Q: The starting design is an 82-residue minibinder against a DUF6438 domain-containing protein from Pontibacter.

Target: MNGCNARQALSNSEAGQSNQPLLLFQKSPCLGTCPAYNATIYQDGSISFVEFKNALAQDTILFQLPEEELRQLKQELEKLKYKDLQNSYLSNWSDISTTSLTFYEDGKEVKQVRHEEGGPQRLVQFQEWLHKLIWQRAEEKKRPTY

Starting design: MDAYLRFLAEKYYEHAERLGLESPQEKINYMIREVVRINPGLSPEELEELRERFLKQAREVLIREAGGTAAEVSKLKFERPQ

How does it sit?

A: The structures here, and every verdict on whether binding strengthens, weakens or holds, come from computation rather than measurement. The binder's first helix lays Tyr4 and Phe7 against the target's strands and an adjoining loop, while its Glu10, Lys11 and Glu14 form salt bridges with target Arg114 and Glu116. The second helix meets target loops around Pro29 and Ser94, and the binder loop that follows reaches target Asn54 and Ala55.

Q: What does p.Phe7Gln + p.Asn39Glu do to the binder? Phe7 rests against target Gln26, Lys27, Ser28, Thr98 and Ser100. Loop residue Asn39 touches target Asn54 and Ala55, hydrogen-bonding to the latter's backbone.

A: Predicted affinity falls sharply from the start, and no reliable pose emerges. Losing the aromatic ring, the backbone bond or both could be responsible.

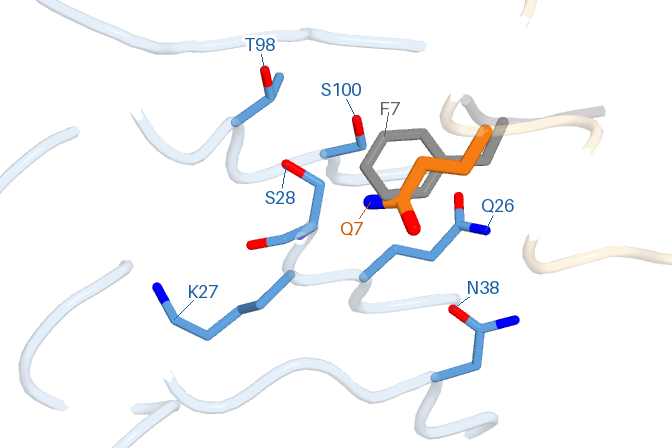
p.Phe7Gln near target Gln26, Ser28 and Thr98, with the old side chain gray, the new one orange and target residues blue. The close-ups each come from a single predicted structure, whose polar contacts are dashed; the text follows the consensus of the predictions, so the two can differ.

Q: And p.Phe7Met + p.Ile38Val? Besides replacing that ring, it shortens a second-helix residue lying against target Pro29 and Cys30.

A: Predicted affinity is about unchanged, so the starting design stays. Met7 touches only target Gln26 and Ser28, while Val38 keeps both contacts. Binder Ala3 gains a backbone hydrogen bond to target Gln26, and binder Tyr4 loses its bond to target Lys27. Hydrophobic methionine may partly replace the ring, though the mutations could offset each other.

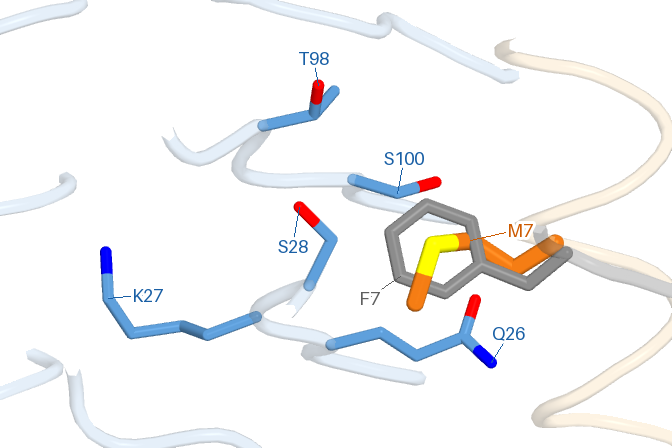
p.Phe7Met beside target Gln26, Lys27 and Ser28.

Q: What about p.Leu8Ala + p.Glu14Arg + p.Arg18Trp, in the first helix? Leu8 touches target Ser28. Glu14 pairs with target Arg114 and hydrogen-bonds to Ser88, while Arg18 bonds to target Asn92 and the backbone of Leu90 and Ser91.

A: There is a large decrease in predicted affinity, and the mutant cannot be placed with confidence. Putting a positive charge beside target Arg114 is a plausible cause, but the other mutations may contribute.

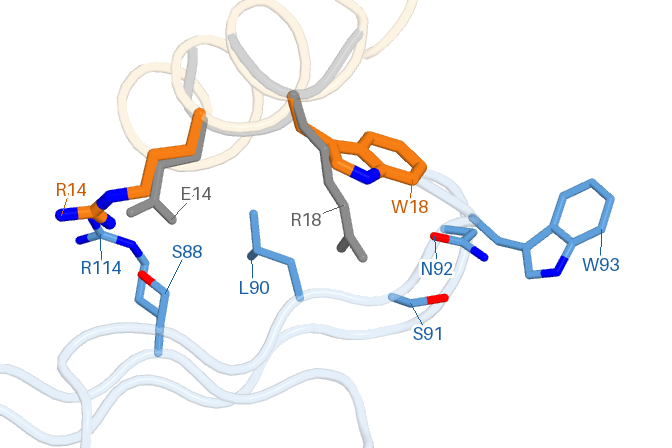
p.Arg18Trp and p.Glu14Arg laid onto the earlier design's pose, near target Leu90, Asn92 and Arg114.

Q: How does p.Phe7Trp + p.Tyr12His + p.Arg18Phe fare? Along with Phe7's packing and Arg18's hydrogen bonds, it involves Tyr12, which leans on target Ser94 from the first helix.

A: Predicted affinity falls steeply, leaving the pose uncertain. Tryptophan may be too bulky for its site, and phenylalanine cannot make arginine's side-chain hydrogen bonds.

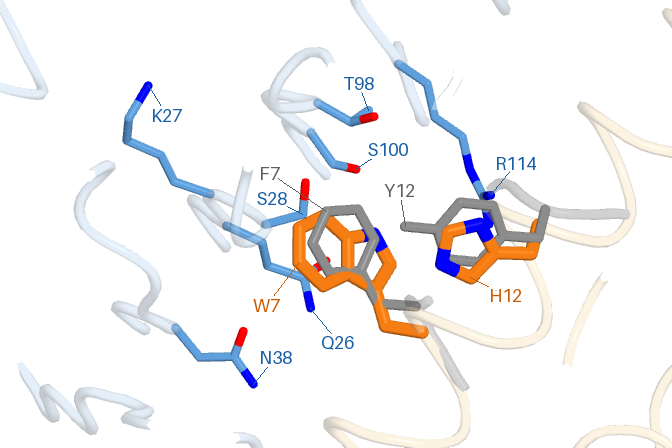
p.Phe7Trp and p.Tyr12His, with target Gln26, Ser28 and Thr98.

Q: What of p.Phe7Asp + p.Glu34Arg + p.Ile38Met? Phe7 and Ile38 lie along target residues 26 to 30, and Glu34, in the second helix, hydrogen-bonds to target Ser94.

A: This mutant's predicted affinity decreases greatly, with no dependable structure to inspect. Burying a charged aspartate where a ring sat is probably costly, although that effect is not isolated.

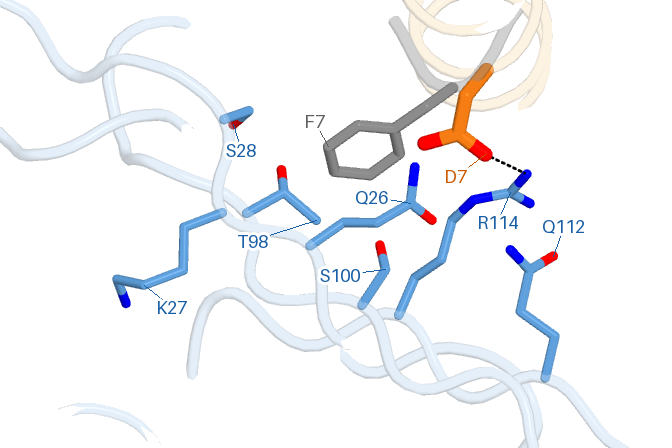
p.Phe7Asp among target Gln26, Thr98 and Ser100.

Q: What happens with p.His15Arg + p.Asn39His + p.Pro40Ser? His15, in the first helix, touches target Ser94 and hydrogen-bonds to Glu116. In the binder's loop, Asn39 bonds to target Ala55 and Pro40 grazes target Asn54.

A: Predicted affinity falls a long way, and the placement is unclear. Arginine might not fit histidine's space, or replacing proline might loosen the loop.

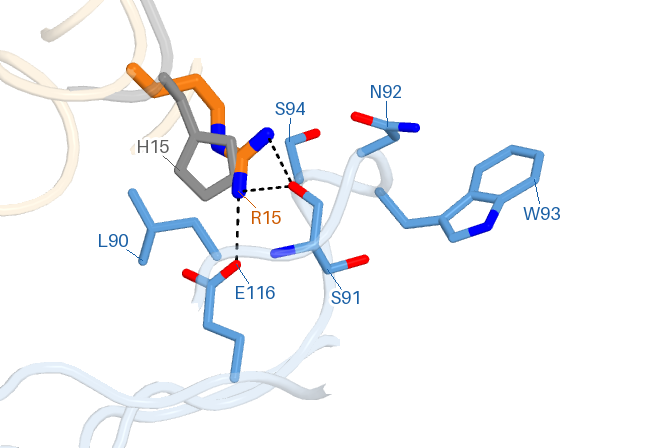
p.His15Arg near target Leu90, Ser94 and Glu116.

Q: And p.Tyr12Leu + p.Asn39Val + p.Gly41Thr? Tyr12 touches target Ser94, while Asn39 and the backbone of Gly41 hydrogen-bond to target Ala55 and Asn54, respectively.

A: Predicted affinity holds roughly level, and the mutations are not kept. Leu12 only brushes target Ser94, Val39 rests on target Ala55, and Thr41 makes no lasting contact. Binder Tyr4 and Arg37 also lose hydrogen bonds. The loop's two bonds therefore seem dispensable.

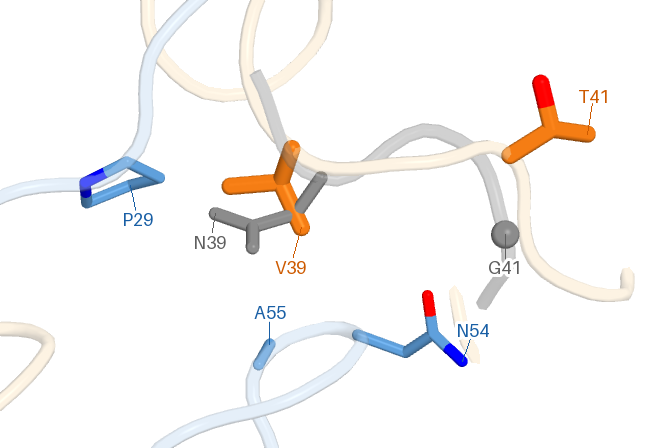
p.Asn39Val and p.Gly41Thr with target Pro29, Asn54 and Ala55.

Q: What about p.Met1Asn + p.Phe7Arg + p.Leu42Val? Met1 lies against target Phe52 and residues 55 to 57, Phe7 covers the patch around target Ser28, and loop residue Leu42 touches target Asn54.

A: A steep fall in predicted affinity follows, without a trustworthy pose. Arginine may suit the ring's site poorly, and the other two mutations could weaken hydrophobic packing.

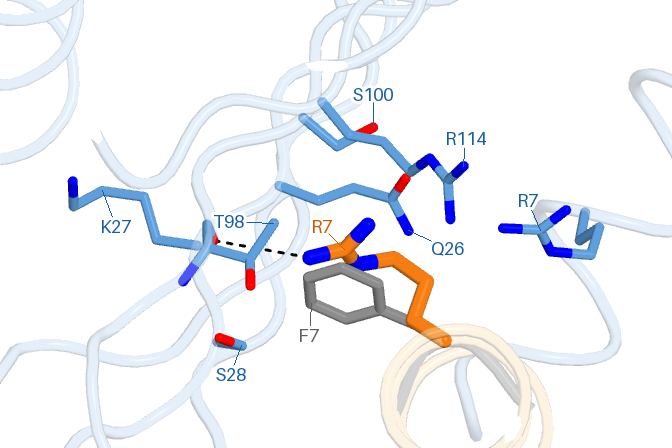
Binder p.Phe7Arg near target Gln26, Thr98 and Arg114.

Q: How about p.Lys11Thr + p.His15Asn? Both original residues engage target Glu116, and Lys11 also hydrogen-bonds to target Thr98 and the backbone of Ser94 and Ile96.

A: Predicted affinity decreases sharply, and no convincing complex forms. The shorter, neutral side chains probably cannot reach across this polar network, and threonine cannot supply the salt bridge.

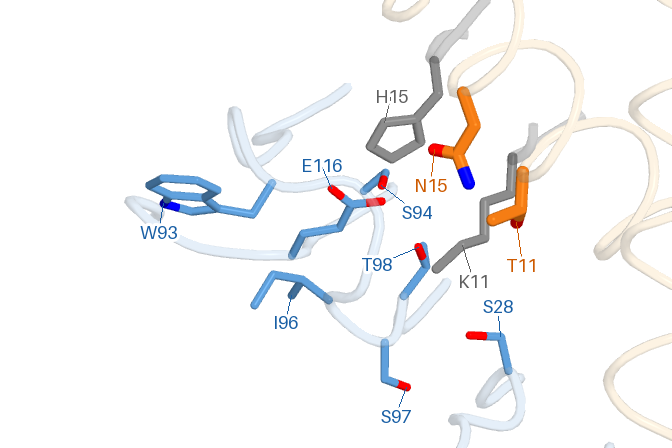
p.Lys11Thr and p.His15Asn beside target Ser94, Thr98 and Glu116.

Q: What does p.Ile38Val + p.Glu46Gly do? Ile38 sits on target Pro29 and Cys30, while Glu46, in the third helix, just reaches target Leu56.

A: Predicted affinity rises, making this the best design so far, and both mutations carry forward. Val38 retains both contacts, Gly46 has no regular partner, and binder Arg37 loses its hydrogen bond to target Ser94. These contacts do not explain the gain.

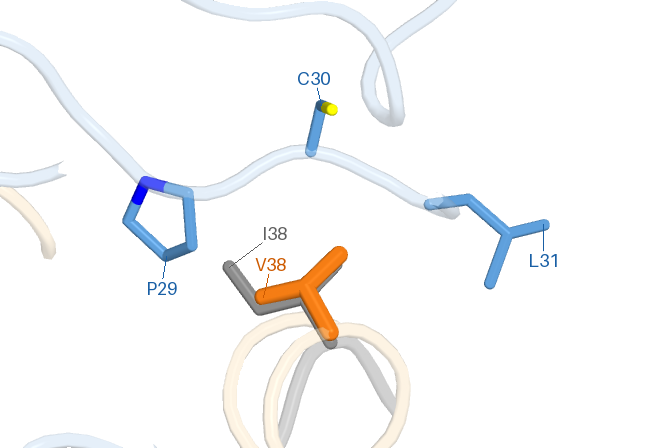
p.Ile38Val against target Pro29, Cys30 and Leu31.

Q: On that design, what about p.Ile28Ala + p.Val38Ile? Binder Ile28, in the second helix, has no stable target contact, and Val38 touches target Pro29 and Cys30.

A: Predicted affinity decreases, so neither is kept. Ile38 additionally reaches target Leu31 and Asp95, and binder Arg37 regains its bond, but binder Tyr30, Asn39 and Leu42 each lose a contact. Valine may seat the helix better, or Ala28 may weaken the binder's own packing.

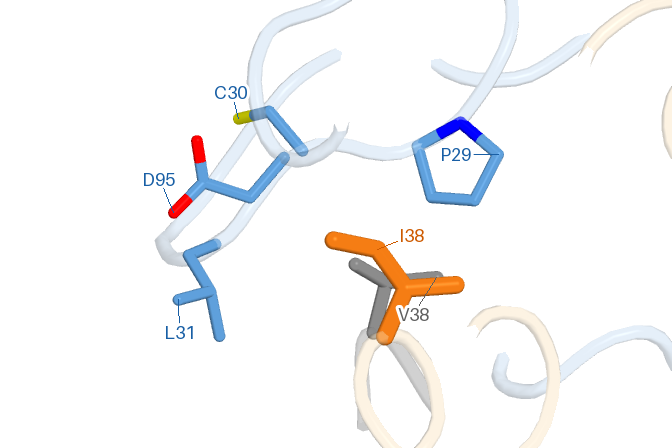
p.Val38Ile with target Pro29, Cys30, Leu31 and Asp95.

Q: And p.Phe7Trp + p.Tyr12Phe + p.Leu42Phe? Phe7 still covers its patch around target Ser28, Tyr12 touches target Ser94, and Leu42 meets target Asn54 and Leu56.

A: Predicted affinity falls far below that of the best design so far, with the pose unresolved. Both mutants containing Trp7 fare badly, which suggests crowding there, though neither changes that position alone.

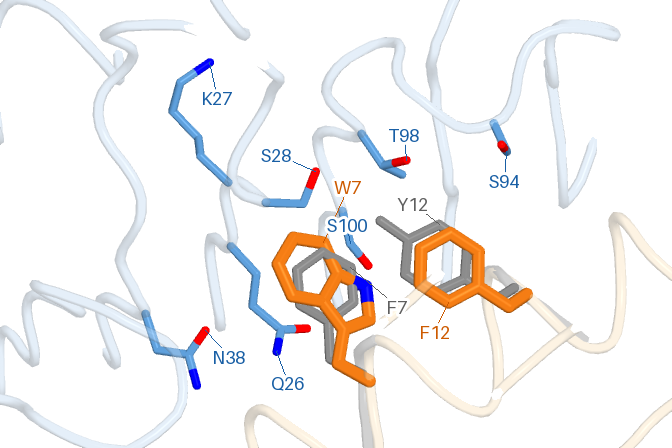
p.Phe7Trp and p.Tyr12Phe near target Ser28, Ser94 and Thr98.

Q: What comes of p.Met1Phe + p.Phe7Asn + p.Tyr30Glu? Met1 now touches target Phe52, Phe7 keeps its usual partners, and second-helix Tyr30 hydrogen-bonds to target Ser94.

A: The decrease in predicted affinity is large, and the new contacts cannot be read reliably. Small, polar asparagine is probably a poor substitute for the ring, although all three mutations could matter.

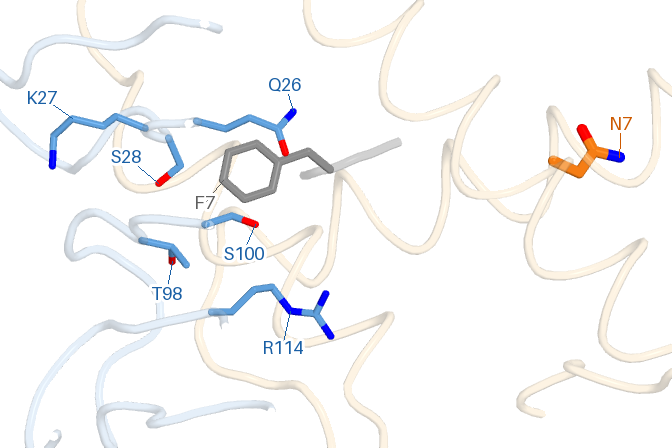
p.Phe7Asn laid onto the earlier design's pose, near target Gln26, Ser28 and Thr98.

Q: How does p.Arg18Lys + p.Leu19Arg + p.Tyr30Phe fare? Arg18 hydrogen-bonds along target residues 90 to 92, its neighbor Leu19 has no persistent target contact, and Tyr30 bonds to target Ser94.

A: Predicted affinity increases, and all three join the best design so far. Lys18 lies against target Leu90 and Asn92, Arg19 finds no steady partner, and Phe30 skims target Ser94. Binder Tyr4 adds a contact with target Ala36, while Lys11 loses its bond to target Ser94. With hydrogen bonds lost, the contacts offer no clear explanation, and no single mutation can take the credit.

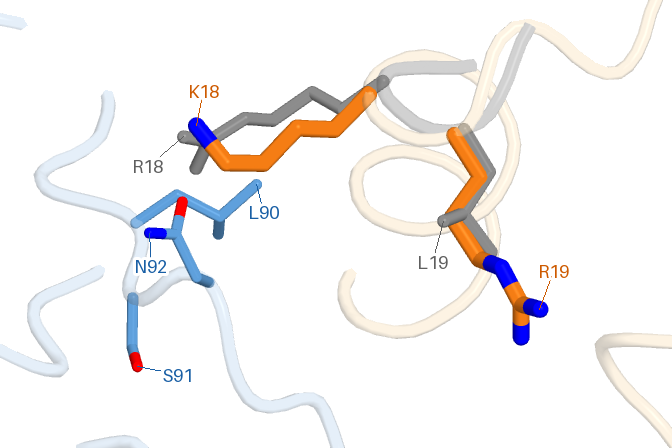
p.Arg18Lys and p.Leu19Arg beside target Leu90, Ser91 and Asn92.

Q: What about p.Glu14Asp + p.Lys77Glu? Glu14 engages target Ser88, Leu90 and Arg114, while Lys77 lies in a loop without consistent target contact.

A: Predicted affinity hardly moves, and neither is adopted. Asp14 loses the hydrogen bond to target Ser88 but keeps the Leu90 contact and Arg114 salt bridge, suggesting that charge matters more here than length.

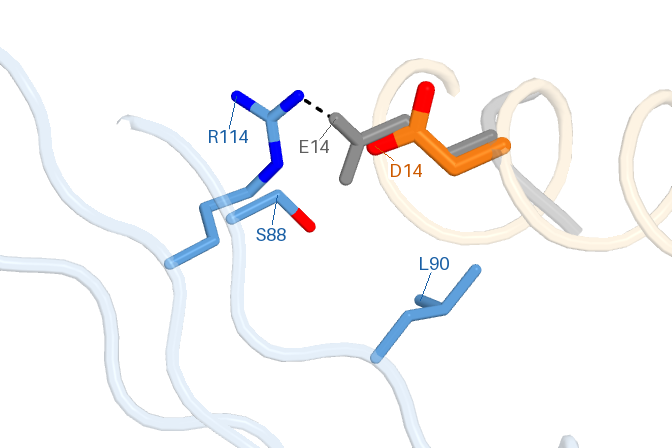
p.Glu14Asp with target Ser88, Leu90 and Arg114.

Q: And p.Tyr4Ala + p.Tyr12Phe? Tyr4 bonds to target Lys27's backbone and nestles among target Pro29, Ala36, Tyr37, Asn38 and Phe52. Tyr12 now only grazes target Ser94.

A: Predicted affinity falls sharply, so both are dropped. Ala4 reaches only target Phe52, and Phe12 touches target Ser94. Binder Leu8 and Val38 lose contact with target Ser28 and Pro29, respectively. Emptying Tyr4's broad site is the likelier cause.

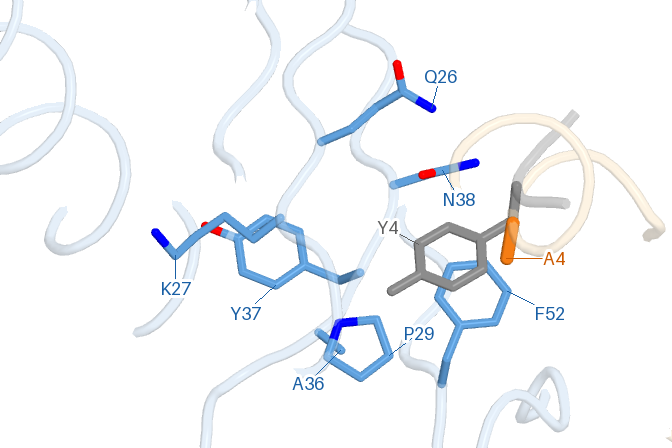
p.Tyr4Ala among target Lys27, Pro29, Tyr37 and Phe52.

Q: Which design is best overall?

A: The one carrying p.Arg18Lys + p.Leu19Arg + p.Tyr30Phe + p.Ile38Val + p.Glu46Gly. Its predicted affinity rises far above the start's, and its interface is modelled with confidence.

Final design: MDAYLRFLAEKYYEHAEKRGLESPQEKINFMIREVVRVNPGLSPEGLEELRERFLKQAREVLIREAGGTAAEVSKLKFERPQ

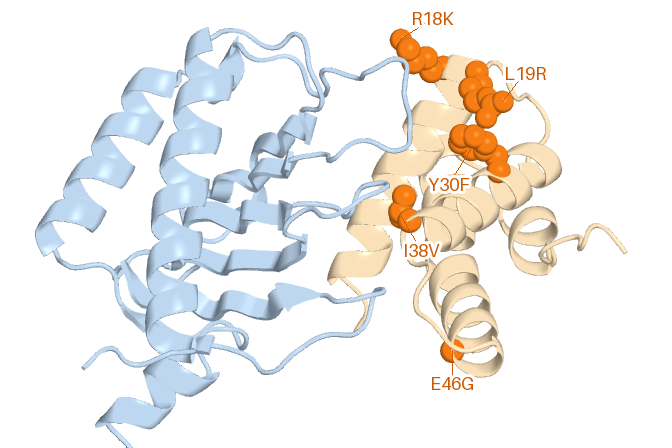
The final complex, with the target pale blue, the binder pale orange and side chains that differ from the start as orange spheres.

Q: What does this target want from a binder?

A: The predictions favor a first helix that combines aromatic packing with matched charges. That means Tyr4 between target Pro29 and Phe52, Phe7 or perhaps methionine beside target Ser28, Lys11 and His15 reaching toward target Thr98 and Glu116, and an acidic residue at 14 facing target Arg114. They also favor designs with compact Val38 against target Pro29 and Cys30, and Lys18 along target Leu90. Binder positions 12, 39 and 41 appear to allow some variation.

They disfavor mutants with polar, charged or oversized residues at binder position 7, shortened side chains at 4, 11 and 15, or a positive charge at 14. Because the mutations all come in combinations, each of these preferences remains an inference.